# Nanobody variants against a Gordonia TY-Chap C-terminal domain-containing protein

The target is a TY-Chap C-terminal domain-containing protein from Gordonia.

Target sequence: MEYRNQLESLMTLTAEQVDQACAGERINALVTLCYDEYLELRELAEEERANDADDRYAFYLQEASAWRDTARLLREIQAGGAATERAARSA

Starting nanobody, numbered sequentially along the chain: EVQLVESGGGLVQPGGSLTLSCAASGFTFSDYYMAWYRQAPGKKRELVAFIKPSGNTGYMKSVKGRFTISRDNAKNSVYLQMNSLRAEDTAVYYCAAGLSLNEFDYWGQGTLVTVSS

Computed backbone of the complex, before any changes:
Amino acid sequence: MEYRNQLESLMTLTAEQVDQACAGERINALVTLCYDEYLELRELAEEERANDADDRYAFYLQEASAWRDTARLLREIQAGGAATERAARSA
Amino acid sequence: EVQLVESGGGLVQPGGSLTLSCAASGFTFSDYYMAWYRQAPGKKRELVAFIKPSGNTGYMKSVKGRFTISRDNAKNSVYLQMNSLRAEDTAVYYCAAGLSLNEFDYWGQGTLVTVSS
């Protein structure tokens, strides 16, 4: 529940992708997607800076950061699931 | 021939809302990245928001949380819901379409939004 609100506030993943993430589904694929989006936006930002198109530079950097933060949240969900599973096996 | 026709612009008070619409024709709409750009007098045209064919969106910092871009592939239309409008949002808003984020090939003629008391 807390992760859902955080993921939605970043406005990166689609509603279906948020549902998958919160269910612990496709986390690795979603993390890969986030890194792909991050790198694309960072490349676009650098291209805009080199071409003196400064307004899109800030746009792409801000959106790239949102995808990086999304990946961080997805890794936290995954780590939390792993910790829960380790605790269950120890019981 | 490709057409992008914007509508919904007008005069609105600060704090008000407007919904911009863009009707598209002449291409396979569902395959295209759609975007709203704006240009204020004396300023460079700037990207406001985009929406990918996948539905993933992006927003410039000053509008994130206030504006919402959406698309309706059945109506070949893209929308920009603008809430909590400010004087700095005054601009001509342009609809744009492209096959990638860095190549917007088609542009509308623009719709004027004026935010003033």

None of these binders has been made or tested, so every structure and binding effect here is a prediction.

## L101D

Our model suggests that L101D hinders recognition of the target. In the starting design, which serves as the first template, L101 in CDR3 rests against L44 on a target helix. With aspartate there, the binder cannot be placed reliably. A likely reason is that a charged group is a poor partner for leucine, especially on a stretch of the target already rich in glutamates. The template keeps L101.

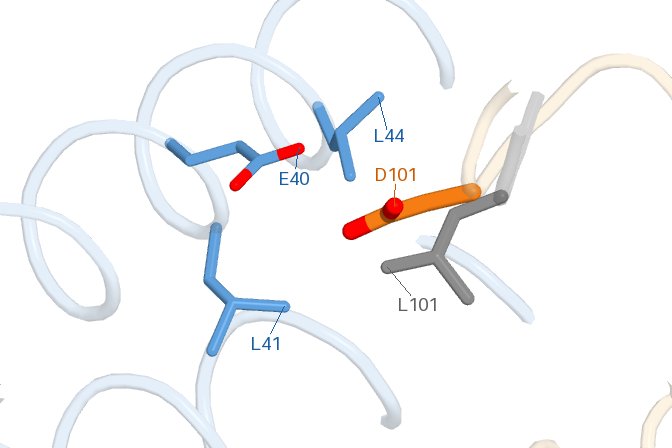
L101D near target E40, L41 and L44, with the old side chain gray, the new one orange and target residues blue. Each close-up shows one of several predicted models, with close polar atoms joined by dashes; the text counts only contacts that most of the models share.

## F50W

Engagement of the target by the F50W variant is predicted to wane. F50 in CDR2 lies against target F59, a helix residue that the binder's L47 and M60 also touch. The tryptophan design gives no dependable arrangement to inspect, but its larger ring may not fit this shared space. F50 stays.

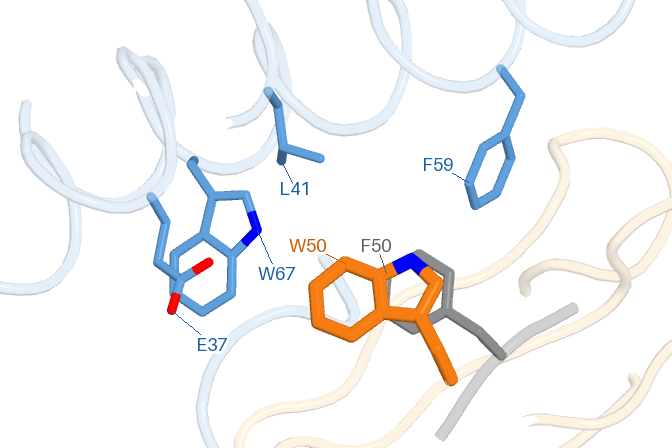
F50W with target E37, L41, F59 and W67.

## Y59R

Per the model, Y59R probably leaves recognition of the target intact. The binder's Y59, in CDR2, leans on M11 in a target loop. Arginine instead hydrogen-bonds to the M11 backbone and lies along target E63, forming a salt bridge with it.

Meanwhile, the binder's K64 loses its own salt bridge to E63. The new charge pair seems to displace an existing one, which could explain the lack of a net gain. The replacement is not carried forward.

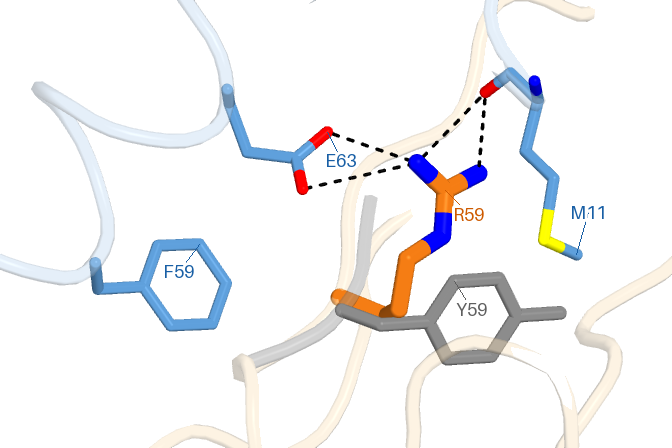
Y59R with target M11, F59 and E63.

## K52H

The modelled interface after K52H is plausibly less stable. K52 in CDR2 forms salt bridges with target E37 and E40, about a helical turn apart. Histidine is shorter and mostly uncharged at neutral pH, so it probably cannot stand in for lysine, although the new contacts are too uncertain to describe. The template retains K52.

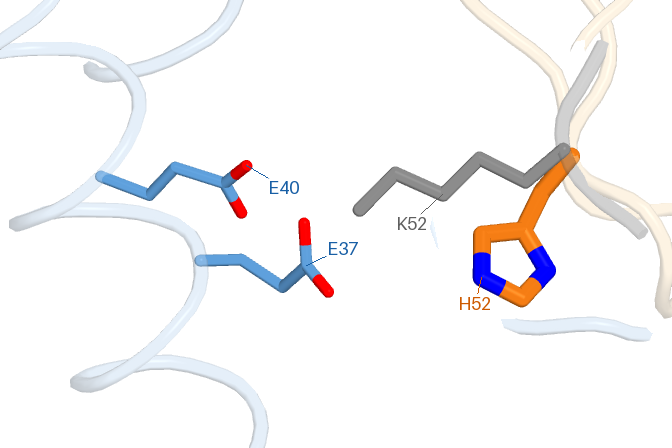
K52H overlaid on the template's pose, with target E37 and E40.

## T57E

Swapped into the template, T57E is expected to impair binding. T57 in CDR2 only grazes target M11 and E63, yet the glutamate design has no well-defined binding mode. Repulsion from E63 could contribute, as could the loss of threonine's compact shape. The replacement is dropped.

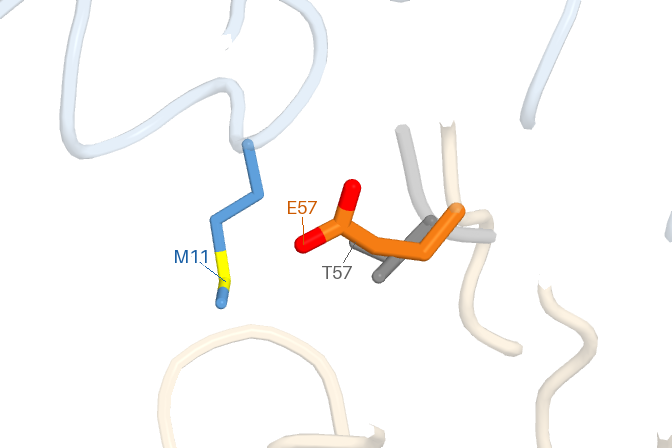
T57E beside target M11.

## Y59A

Our model suggests that Y59A weakens recognition of the target. Alanine removes the CDR2 ring that rests on target M11, and the binder's placement becomes uncertain. A methyl group presumably reaches too little of the target loop and offers none of the polar side-chain contacts that arginine makes. The template is unchanged.

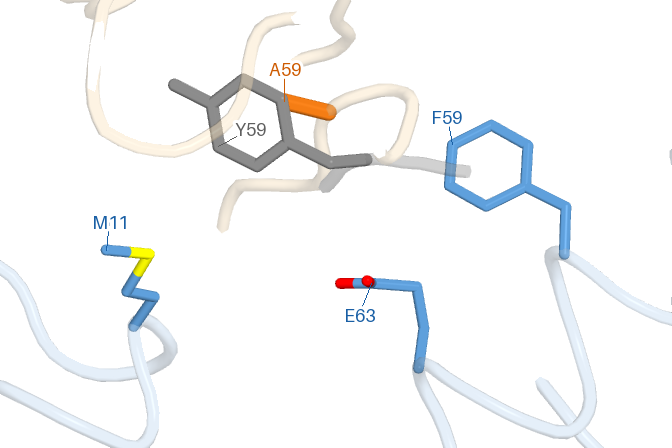
Y59A with target M11, F59 and E63.

## T57L

Predicted engagement of the target wanes with T57L. Threonine's faint contact with target M11 and E63 gives way to a complex that cannot be modelled with confidence. Since both an acidic and a hydrophobic replacement do worse, charge alone is not the explanation. Threonine's small, beta-branched side chain may help CDR2 hold its shape, and it remains in the template.

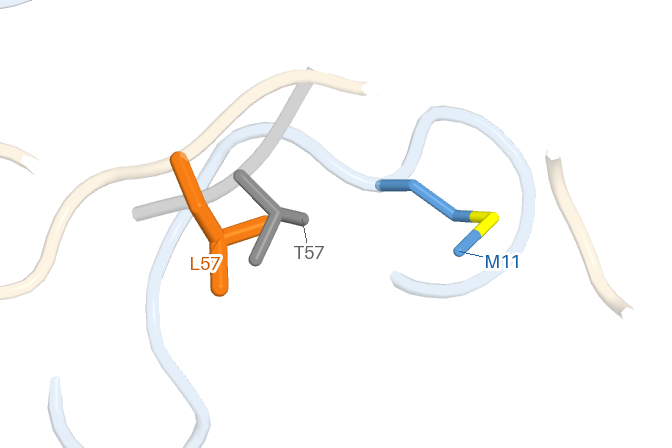
T57L beside target M11.

## K52Y

Per the model, K52Y probably impairs recognition of the target. Tyrosine has no positive charge to sustain lysine's salt bridges with target E37 and E40, and no convincing alternative arrangement appears. Together with K52H, this suggests that a ring able to hydrogen-bond is a poor substitute for a flexible cation at this acidic spot. K52 is kept.

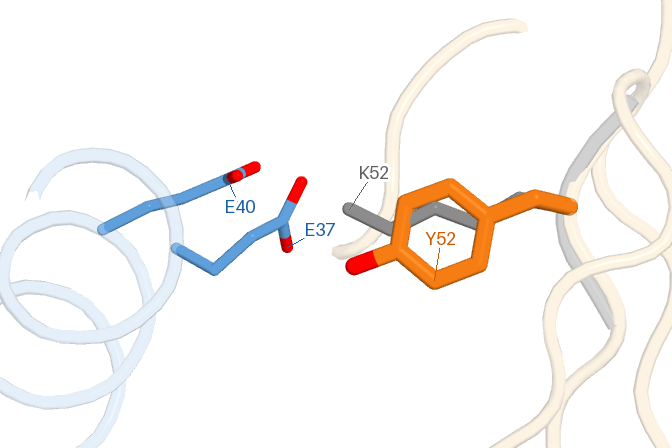
K52Y overlaid on the template's pose, with target E37 and E40.

## Y59I

After Y59I, the computed interface is plausibly less stable. Isoleucine is generally a reasonable partner for methionine, but here it yields no trustworthy counterpart to tyrosine's contact with target M11. Hydrophobicity alone appears insufficient at this CDR2 position, where shape or polarity may also count. The template keeps its tyrosine.

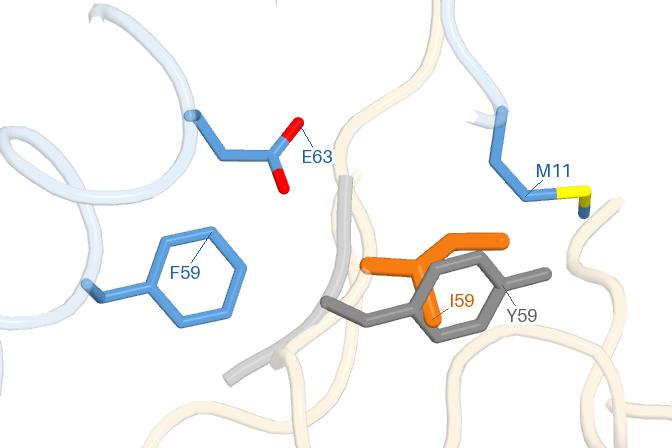
Y59I with target M11, F59 and E63.

## Y59W

Introduced into the template, Y59W impairs predicted binding. Tryptophan preserves the aromatic character of the residue facing target M11, but the model cannot settle on how this design sits. The fused rings may be too bulky and rigid for a site that accepts the long but flexible arginine. This design is set aside.

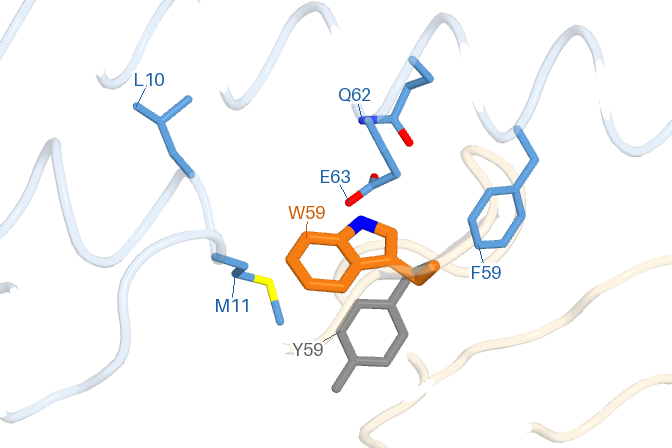
Y59W overlaid on the template's pose, with target L10, M11, F59, Q62 and E63.

## L101A

Our model suggests that L101A has little effect on recognition of the target. The CDR3 side chain no longer reaches target L44, while the backbone of A101 hydrogen-bonds to target Y60. That bond may offset the lost packing, or the packing may be worth little to begin with. Either way, the L101D result now looks more like a penalty for adding aspartate than for removing leucine. With no clear gain, L101 stays.

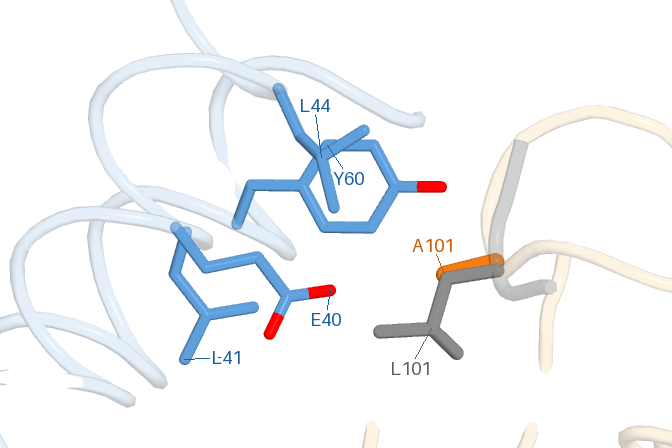
L101A with target E40, L41, L44 and Y60.

## Y59H

Per the model, Y59H probably enhances recognition of the target. Histidine preserves tyrosine's contact with target M11, and its backbone now hydrogen-bonds to target Q62.

Because that bond comes from the main chain, the side chain's role is presumably indirect. A compact, polar ring may let CDR2 settle against the target while still covering M11, in a way that alanine, isoleucine and tryptophan do not. The Y59H design becomes the template.

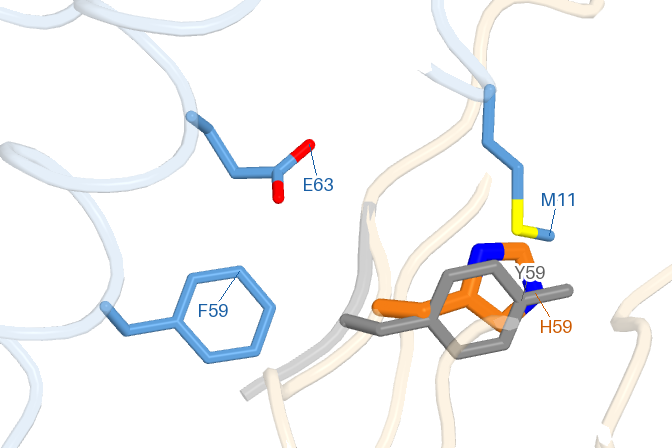
Y59H with target M11, F59 and E63.

## G58I

The modelled interface after G58I is plausibly far less stable. G58 in CDR2 just brushes target F59 and E63, and with isoleucine the binder has no reliable placement. Glycine permits close approach and backbone angles that a beta-branched residue resists, and either property could matter here. Sparse contacts evidently need not mean spare room. The template keeps G58.

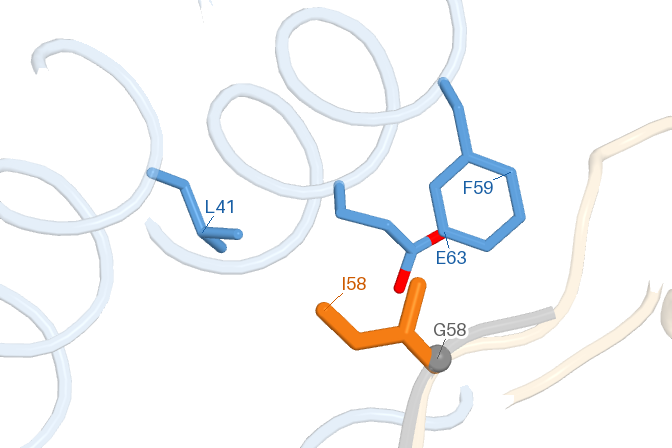
G58I overlaid on the template's pose, with target L41, F59 and E63.

## N56V

Engagement of the target by the N56V variant is predicted to intensify greatly. N56 in CDR2 sits against target W67. Valine keeps that contact and also presses against target E37, a salt-bridge partner of the binder's K52.

Valine's methyl groups probably suit the tryptophan ring better than an amide, which is costly to remove from water unless it finds hydrogen-bond partners. N56V joins Y59H in the template.

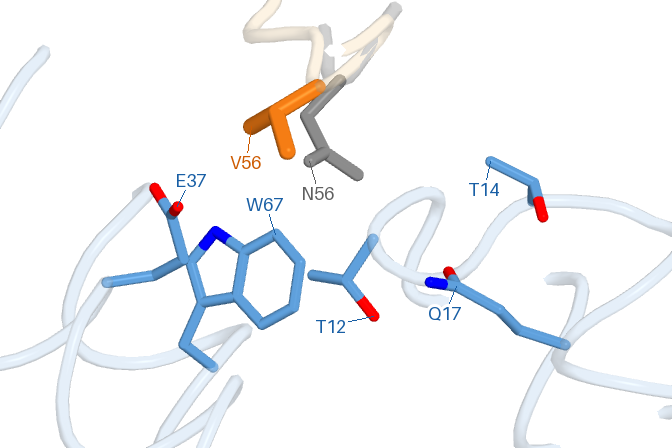
N56V with target T12, T14, Q17, E37 and W67.

## H59D

Swapped into the template, H59D is expected to impair binding severely. H59 provides packing against target M11 and a backbone hydrogen bond to Q62, whereas the aspartate design is too uncertain to assign contacts. It probably suffers both from losing the ring and from putting a negative charge near target E63, the residue that arginine pairs with from this position. H59 is retained.

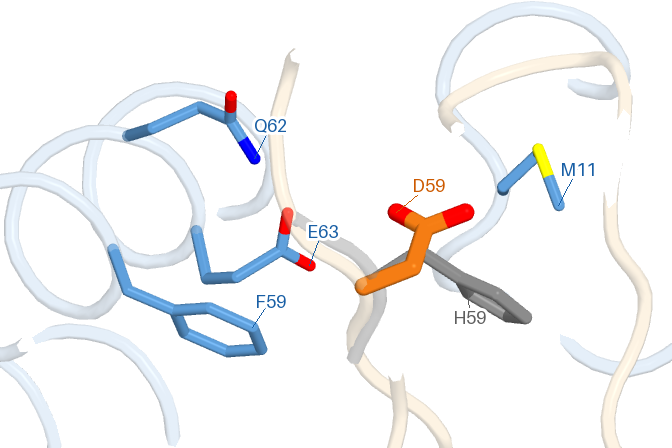
H59D overlaid on the template's pose, with target M11, F59, Q62 and E63.

## N102R

Our model suggests that N102R enhances recognition of the target. N102 in CDR3 hydrogen-bonds to target E47. Arginine forms salt bridges with both E43 and E47, and also lies against L44 and E47.

These target residues share a helix face, which seems well suited to a long side chain with a positive tip. The template's hydrogen bond from the L101 backbone to target Y60 is lost, but the gains apparently outweigh it. N102R is carried forward with Y59H and N56V.

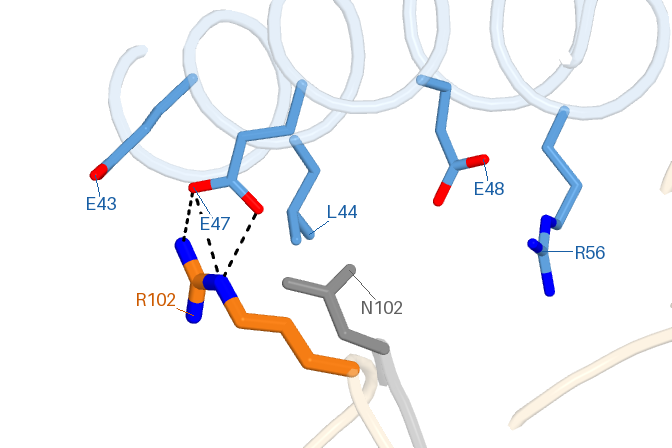
N102R with target E43, L44, E47, E48 and R56.

## R102Y

Computed engagement of the target falls with R102Y. Tyrosine still rests on target L44 and E47, but the salt bridges to E43 and E47 are gone. Since the packing partners are the same, the comparison points to charge as an important part of arginine's benefit. R102 stays in the template.

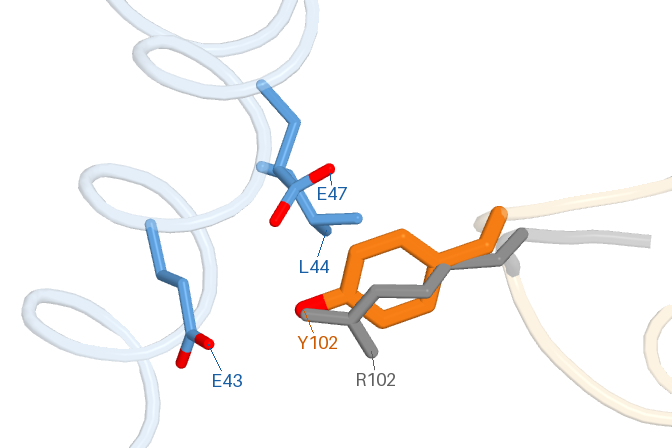
R102Y with target E43, L44 and E47.

## L101Y

Per the model, L101Y probably impairs recognition of the target by a large margin. Tyrosine touches target L44 as leucine does, so the local contact does not explain the drop. Elsewhere, the binder's framework residue L47 loses its contact with target Y60. The larger ring may shift how the binder sits, which would fit with the smaller alanine being tolerated. The replacement is not kept.

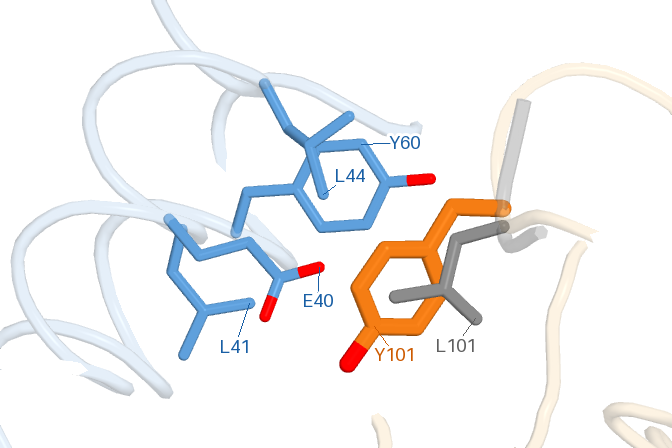
L101Y with target E40, L41, L44 and Y60.

## The resulting design: N56V, Y59H and N102R

The best design of the series combines N56V, Y59H and N102R. It ranks far above the start, and its interface is predicted with confidence.

Final sequence: EVQLVESGGGLVQPGGSLTLSCAASGFTFSDYYMAWYRQAPGKKRELVAFIKPSGVTGHMKSVKGRFTISRDNAKNSVYLQMNSLRAEDTAVYYCAAGLSLREFDYWGQGTLVTVSS

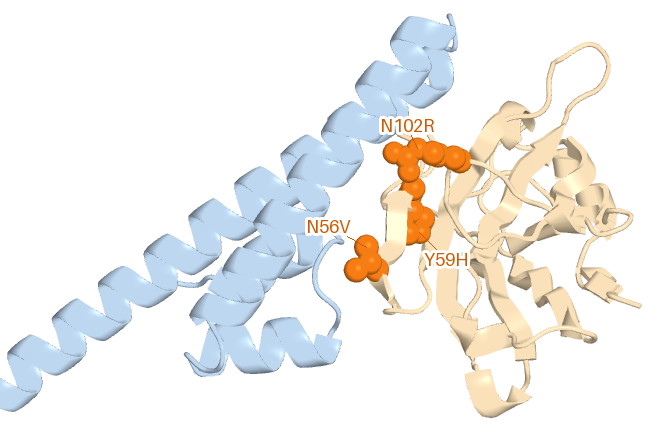
The whole final complex, with the target pale blue, the binder pale orange and the side chains that differ from the start as orange spheres.

## What this target wants from a binder

The predictions favor positive side chains facing the glutamates of this mostly helical site. The binder's K52 pairs with target E37 and E40, R102 with E43 and E47, and framework K64 with E63. K64 also touches target M11 and hydrogen-bonds to the L10 backbone.

Around those charges, they favor closely sized packing groups: a small hydrophobe at binder position 56 against target W67 and E37, phenylalanine at 50 against target F59, and histidine at 59 against target M11. Leucine or alanine serves at 101. The framework adds L47 against target R56, F59 and Y60, M60 against F59, and K61 against Q62, although no replacement tests these positions.

The predictions disfavor acidic residues at binder positions 57, 59 and 101, and neutral rings in place of K52 or R102. They also argue against tryptophan at 50 or 59, alanine or isoleucine at 59, and tyrosine at 101. The binder's T57 and G58 hardly contact the target, yet they are favored over every larger replacement tried there.